The target was the cysteine proteinase inhibitor 5-like protein from Cucurbita.

Target sequence: MKSYSTSLFLVLLLPILAIAQNENQVGSWKPIANVNDPQIQEIGKFAVKENNLESKNSLVYKRVVSGESQVVSGINYRLVIEVKDGSSDAQYQAVVLEKKWEHSKQLVSFTRLT

Starting minibinder sequence: SDVFGDLIDKFLELARRLKKRFPKDADKLNKMIRYLEDNKRAHKAGELSASQQADALDEALAAVKDFVKGDPEKVQAAKQLVKEIA

The predicted pose of the binder on its target:
Amino acid sequence: MKSYSTSLFLVLLLPILAIAQNENQVGSWKPIANVNDPQIQEIGKFAVKENNLESKNSLVYKRVVSGESQVVSGINYRLVIEVKDGSSDAQYQAVVLEKKWEHSKQLVSFTRLT
Amino acid sequence: SDVFGDLIDKFLELARRLKKRFPKDADKLNKMIRYLEDNKRAHKAGELSASQQADALDEALAAVKDFVKGDPEKVQAAKQLVKEIA
Repeated sequence: MKSYSTSLFLVLLLPILAIAQNENQVGSWKPIANVNDPQIQEIGKFAVKENNLESKNSLVYKRVVSGESQVVSGINYRLVIEVKDGSSDAQYQAVVLEKKWEHSKQLVSFTRLT
Repeated sequence: SDVFGDLIDKFLELARRLKKRFPKDADKLNKMIRYLEDNKRAHKAGELSASQQADALDEALAAVKDFVKGDPEKVQAAKQLVKEIA
């Protein structure tokens, strides 16, 4: 007789392993319920910091407005971030790949929305 | 019933068996094992919220996918081991 934990282990892992055989398939984007979670705020701050370094820019992080996450070979975070750009507010969409087990983050894209 | 603790233990067993099967990848698998052990310790201490538990499971899934991605032998071994552990 299989336990509930055993059934859940199968249900979580077998689809992920099927996706891994097909490198073009990734998990669905799902909304982030609480973008004020400190871990989400830290990802937003990382994205602005990395963009400033790469683009020699001086954007000032304000907050994460909204976001989604996606299981890939890591976790992709797609965040709408509000920043201060000189005297004006602006919004950017950032994609950050995080692998917590490797303590690593990578800025994948950073695109102005407004 | 302690579903999260049981799941972490199953992910740990999977990672440890993968390490035996793929000893050249031991460094990658040790990072995965350490992450899982840290979450197990935090859970036993009552330090993980429900959202932190869900995040840890997503990260564990992502770590397994990252390890096997693009390597059919690793994918097949992981599938076999998941079924044996279950």

All structures and outcomes here are computed predictions, and none has been tested experimentally.

## Mutant 1: D66T/A86G

The predicted affinity with D66T/A86G trailed that of the starting sequence, which remained the working design. Binder D66, in helix 3, had formed a salt bridge with target K99 and rested against S73 and W101, while the binder's terminal A86 touched target L10. The mutant could not be placed reliably. Threonine removes a charge and glycine a small nonpolar side chain, so either could have been responsible.

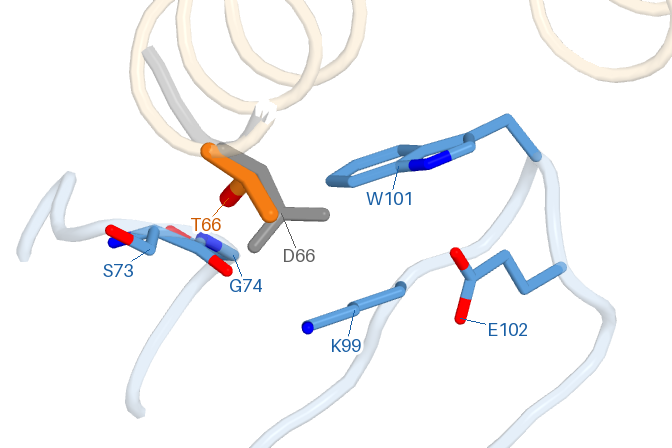
D66T laid onto the earlier design's pose, with the old side chain gray, the new one orange, and target residues including S73, K99 and W101 blue. In every panel, a dashed line is a polar contact in that particular model; the text follows the consensus of the predictions, so the two can differ.

## Mutant 2: L61I

With L61I in place, the mutant was predicted to outperform the working design, and it was carried forward. Both isomers lay against L12 and L13 on the target's hydrophobic N-terminal helix, and neighboring binder A62 lost contact with target I75. These contacts do not explain the gain.

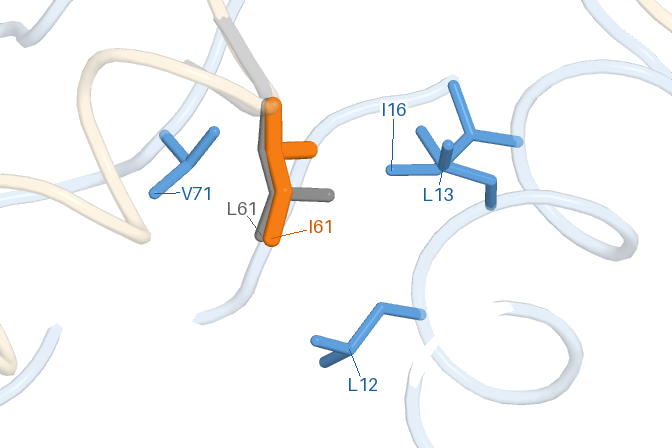
L61I with target L12, L13, I16 and V71.

## Mutant 3: A63V/A86S

Binding was modelled for A63V/A86S, which hurt it badly. Binder A63, in helix 3, had sat against target W101, and binder A86 against target L10. No dependable pose emerged. Valine may have crowded the tryptophan ring, but its effect cannot be separated from that of the polar serine.

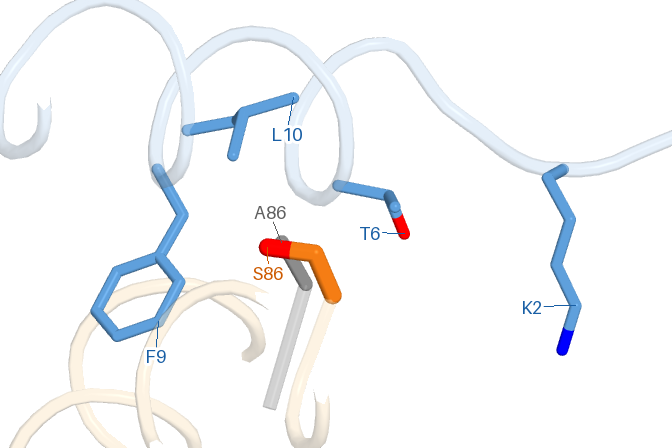
A86S with target K2, T6, F9 and L10.

## Mutant 4: E59F

E59F was flagged for a large predicted loss of affinity. From helix 3, binder E59 had touched target I75 and K100 and hydrogen-bonded to the K100 backbone, although it lay near the like-charged E98. The mutant's placement was uncertain. Perhaps a rigid aromatic ring was too bulky for this partly polar site.

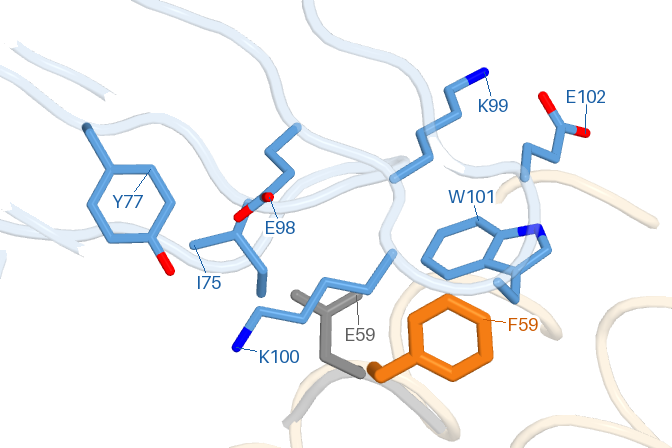
E59F laid onto the earlier design's pose, with target I75, E98, K100 and W101.

## Mutant 5: K65L/V82P

The predicted outcome of K65L/V82P was a gain in binding, and both substitutions entered the working design. Binder K65 had contacted target I16 and V72 and hydrogen-bonded to the Q25 backbone. Leucine gave up that bond but nestled among target I16, L17, A20 and V72, a nonpolar patch that plausibly suited it better.

In helix 4, proline kept valine's contacts with target F9 and L13, while binder positions 82 and 83 both lost target L14. The contacts suggest leucine as the source of the gain, but neither substitution was tried alone.

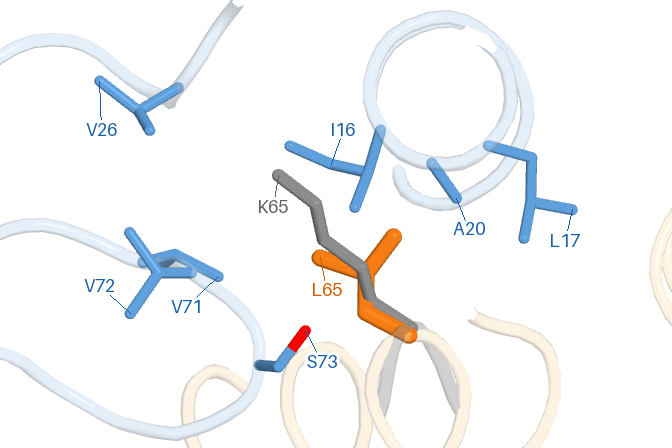
K65L with target I16, L17, A20 and V72.

## Mutant 6: V3N

The computed affinity conferred by V3N roughly equalled that of the working design, so valine stayed. Both side chains leaned on target Y4 from the start of binder helix 1, suggesting that this contact did not require a hydrophobic residue.

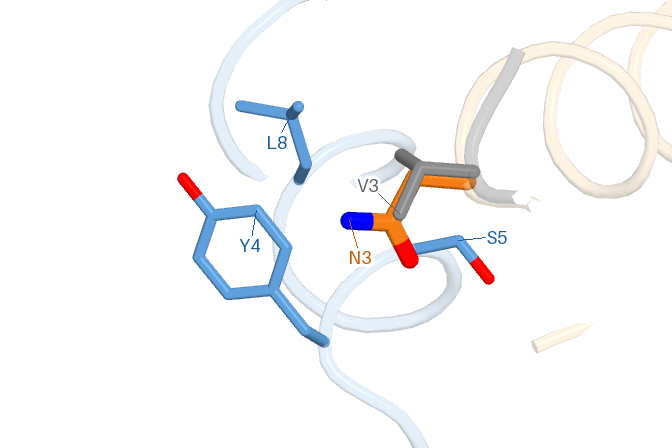
V3N with target Y4, S5 and L8.

## Mutant 7: A62L/A86N

If A62L/A86N went in, the working design was expected to remain by far the better binder. Binder A62 had fitted against target G74, I75 and W101, and binder A86 by then touched target T6 and L10. The mutant had no trustworthy pose. An alanine close to a glycine often has little room to grow, so leucine may have clashed, though asparagine could also have contributed.

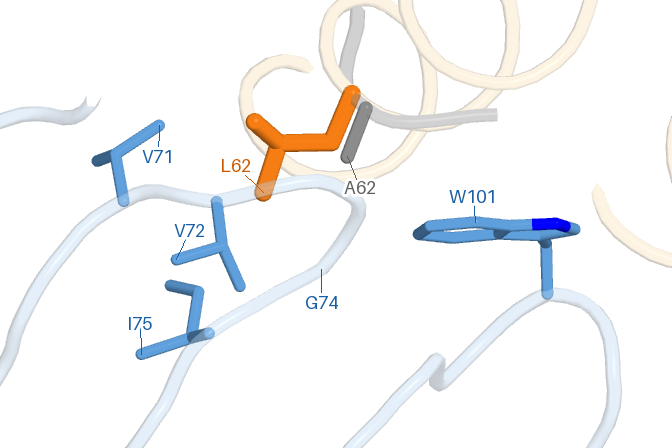
A62L with target G74, I75 and W101.

## Mutant 8: K31F

Binding was computed for K31F, which weakened it. Binder K31, in helix 2, had only grazed target W101 and E102. Phenylalanine merely brushed W101, while binder L65 picked up target S73. The ring gained no substantial packing, and removing the lysine may have cost a weak attraction to target E102.

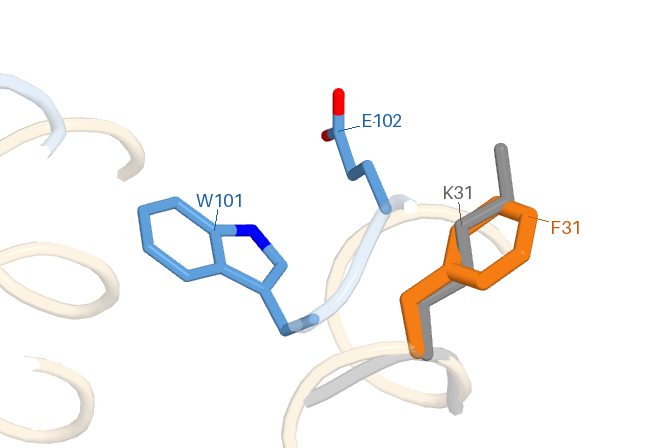
K31F with target W101 and E102.

## Mutant 9: K10R/A62V

K10R/A62V drew a flag for a steep drop in predicted affinity. Binder K10 had lain along target S5, T6 and F9, hydrogen-bonding to T6, while binder A62 faced target G74, I75 and W101. The new contacts could not be assigned with confidence. As in mutant 7, enlarging position 62 accompanied a large loss, which hints at crowding, but arginine's share is unknown.

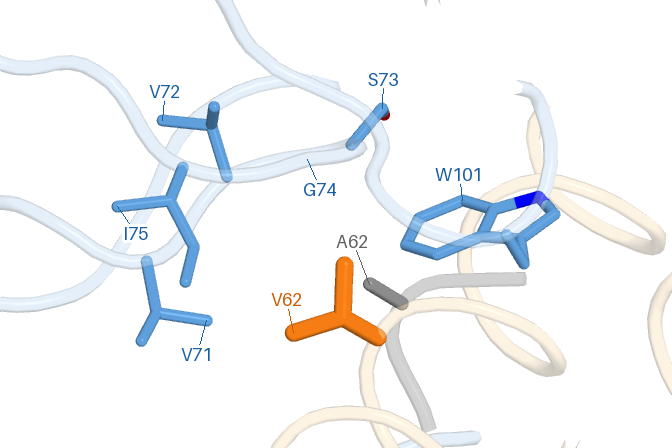
A62V with target V71, G74, I75 and W101.

## Mutant 10: D6E

The modelled outcome of D6E was no real change in binding, and it was not kept. In helix 1, either acid touched target S5 and hydrogen-bonded to it. Glutamate apparently did the same job despite its extra methylene.

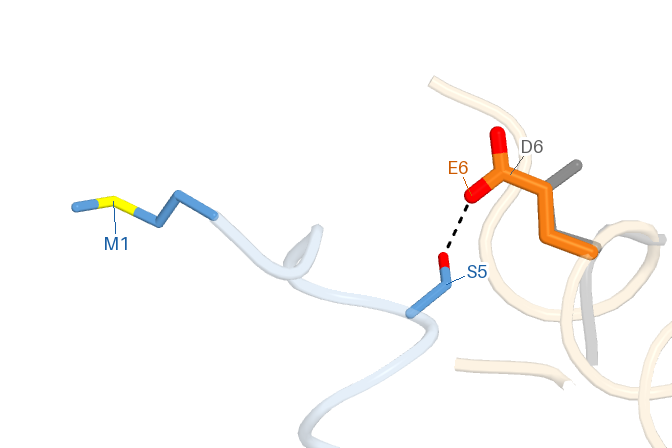
D6E with target M1 and S5.

## Mutant 11: K79I

The predicted affinity conferred by K79I fell below that of the working design. Isoleucine preserved lysine's contact with target L17, but binder P82, a turn further along helix 4, lost target F9 and L13. The branched side chain may have shifted the end of the helix away from the target.

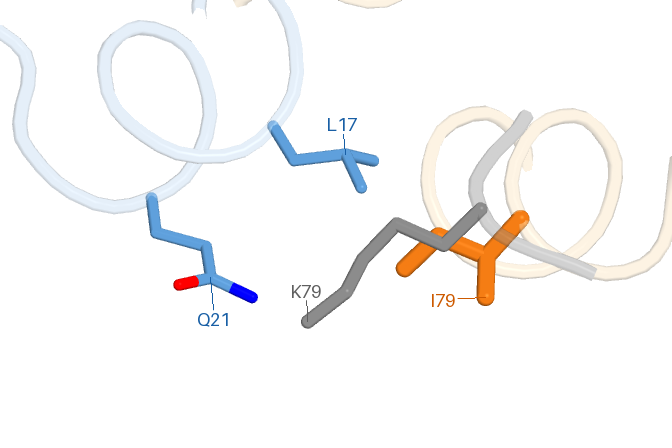
K79I with target L17 and Q21.

## Mutant 12: I61M

With I61M, the mutant was expected to roughly match the working design, which kept isoleucine. By this stage binder I61 contacted target L12, I16 and V71, and methionine retained only L12 and I16. Elsewhere, binder L14 replaced binder F11 against target L13, binder K79 gained a hydrogen bond to target Q21, and binder I85 left target F9. These changes may have offset one another.

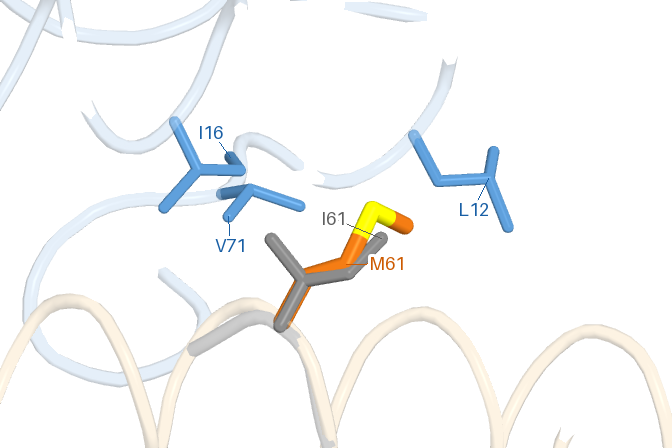
I61M with target L12, I16 and V71.

## Mutant 13: I61R

Binding was modelled for I61R, which neither helped nor hurt appreciably and was not adopted. Arginine also lost target V71 but lay along L12 and I16, presumably using its aliphatic stem, and hydrogen-bonded to the L12 backbone. Binder F11, L14 and K79 changed contacts as in mutant 12, while binder D66 and P82 lost packing against target K99 and F9, respectively. Since methionine and arginine both matched isoleucine, neither branching nor hydrophobicity alone explains its advantage over leucine.

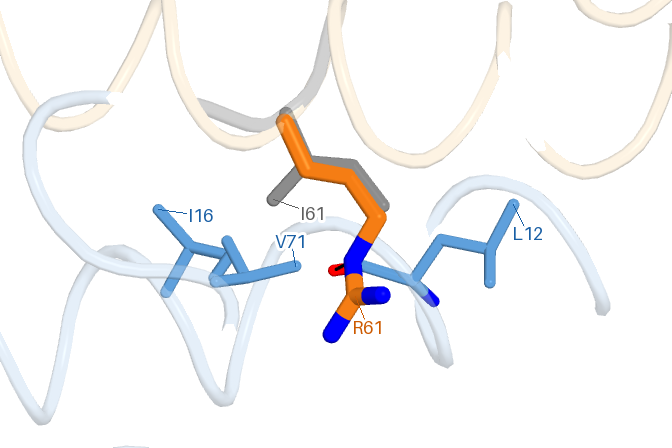
I61R with target L12, I16 and V71.

## Mutant 14: P82M

P82M was flagged as about neutral for predicted affinity, so proline stayed. Both residues met target F9 and L13 near the end of binder helix 4. Proline's unusual backbone geometry therefore seemed unnecessary for the gain in mutant 5.

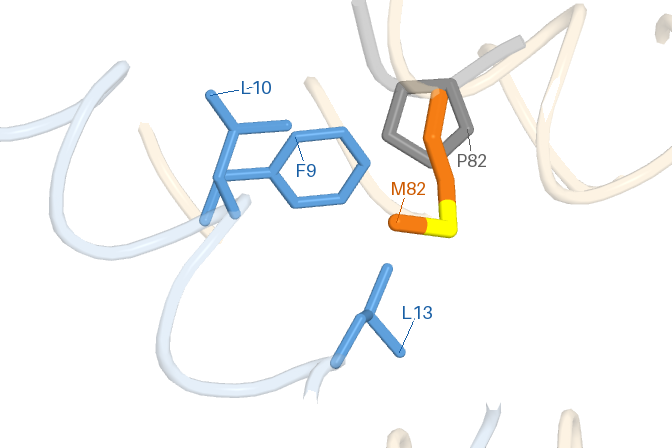
P82M with target F9, L10 and L13.

## Mutant 15: V3I/L7V

The computed outcome of V3I/L7V was essentially unchanged binding, and neither substitution was retained. Isoleucine kept the contact with target Y4. At binder position 7, the shorter valine still reached target L8 but no longer F9. Binder K10 and L65 also lost packing against target S5 and V72, respectively. The interface seemed able to absorb these losses.

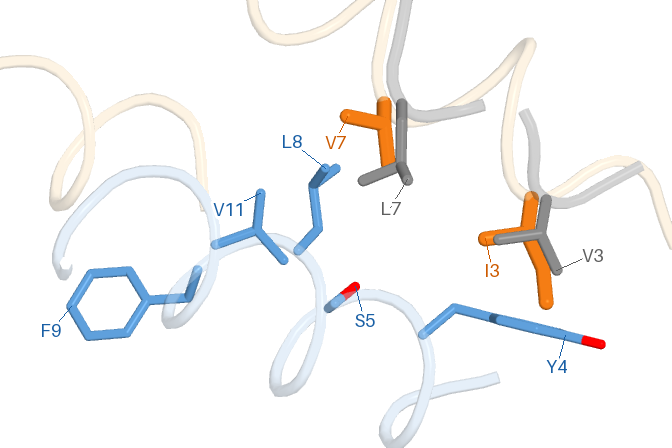
L7V and V3I with target Y4, S5, L8 and F9.

## Mutant 16: E59D

The predicted affinity conferred by E59D exceeded that of the working design, and the substitution was carried forward. Glutamate had touched target I75 and K100 and bonded to the K100 backbone, at the price of approaching E98. The shorter aspartate gave up those interactions and settled against target W101, while binder K79 gained a hydrogen bond to target Q21. Relief of repulsion, without the bulk that phenylalanine had brought, may have outweighed the lost bond.

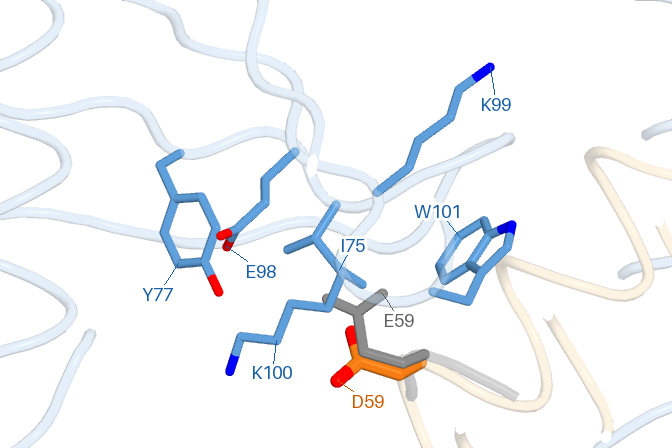
E59D with target I75, E98, K100 and W101.

## Mutant 17: D58F

If D58F went ahead, the working design was predicted to remain much the stronger binder. Binder D58, in helix 3, had formed a salt bridge with target K30 and touched V71. Phenylalanine contacted both but could not pair with the charge, and binder V64 and L65 lost target L13 and V72, respectively. The missing salt bridge and the disturbed packing probably both mattered.

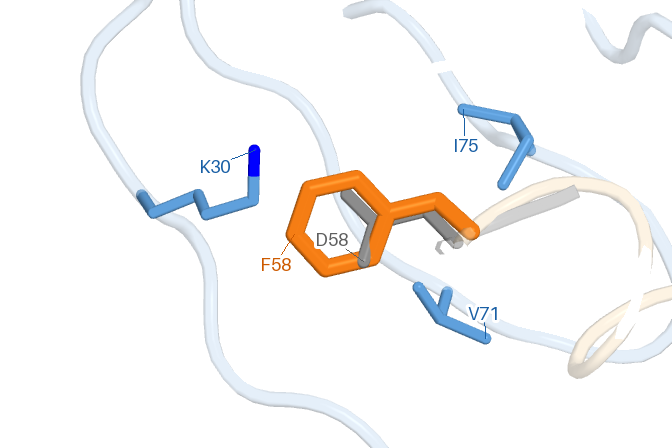
D58F with target K30, V71 and I75.

## Mutant 18: D59Q/L65Y

Binding was computed for D59Q/L65Y, which reduced it. Glutamine exchanged aspartate's contact with target W101 for I75, K100 and a hydrogen bond to the K100 backbone. Tyrosine kept target I16, A20 and V72 and added I19 and S73, but lost L17.

Binder S51 gained a hydrogen bond to target D37, and binder D55 gained one to target Y77 plus a salt bridge to K100. Binder K69 no longer sat near the like-charged target K99. However, binder D66 and P82 lost packing against target K99 and L13, respectively. Extra polar contacts did not guarantee a better prediction, and neither substitution can be blamed alone.

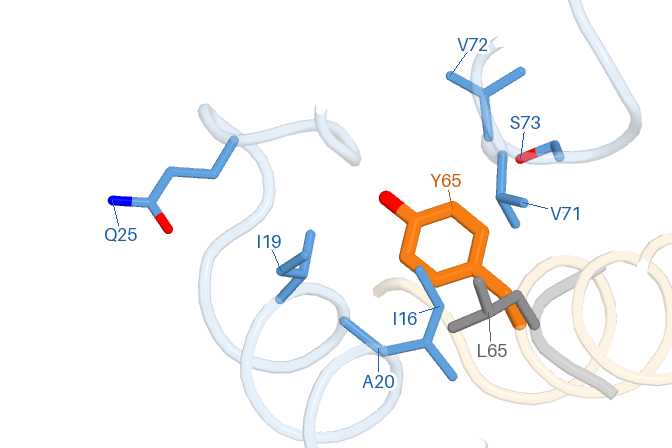
L65Y with target I16, I19, A20, V72 and S73.

## The final design

The best design came from mutant 16. It carried E59D/L61I/K65L/V82P, was predicted to bind far better than the start, and had a confidently modelled interface.

Final sequence: SDVFGDLIDKFLELARRLKKRFPKDADKLNKMIRYLEDNKRAHKAGELSASQQADALDDAIAAVLDFVKGDPEKVQAAKQLPKEIA

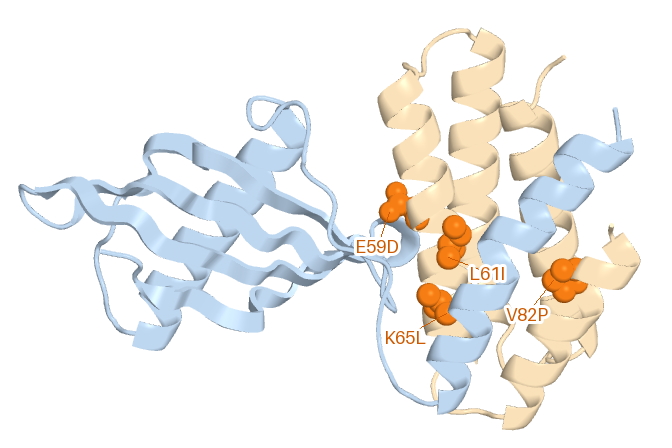
The final complex, with the target pale blue, the binder pale orange and the side chains that differ from the start as orange spheres.

The predictions favor a binder that covers the target's hydrophobic N-terminal helix, especially F9, L13, I16 and L17, with nonpolar side chains. Here those included binder L7, F11, I61, V64, L65, A78 and P82. Leucine is the favored choice at binder position 65, though it was never tested alone. Position 61 accepts isoleucine, methionine or arginine, position 82 accepts proline or methionine, and positions 3, 6 and 7 tolerate modest changes.

Binder helix 3 also spans target K30, V71 to I75, and K99 to W101. On that face, the predictions favor short acids at binder positions 58 and 66 to pair with target K30 and K99, aspartate at 59 to stay clear of target E98, and alanines at 62 and 63 against target W101. The evidence for 62, 63 and 66 comes only from double mutants. The predictions argue against enlarging those alanines, removing the salt bridges, or placing phenylalanine at binder positions 31, 58 or 59 or isoleucine at 79.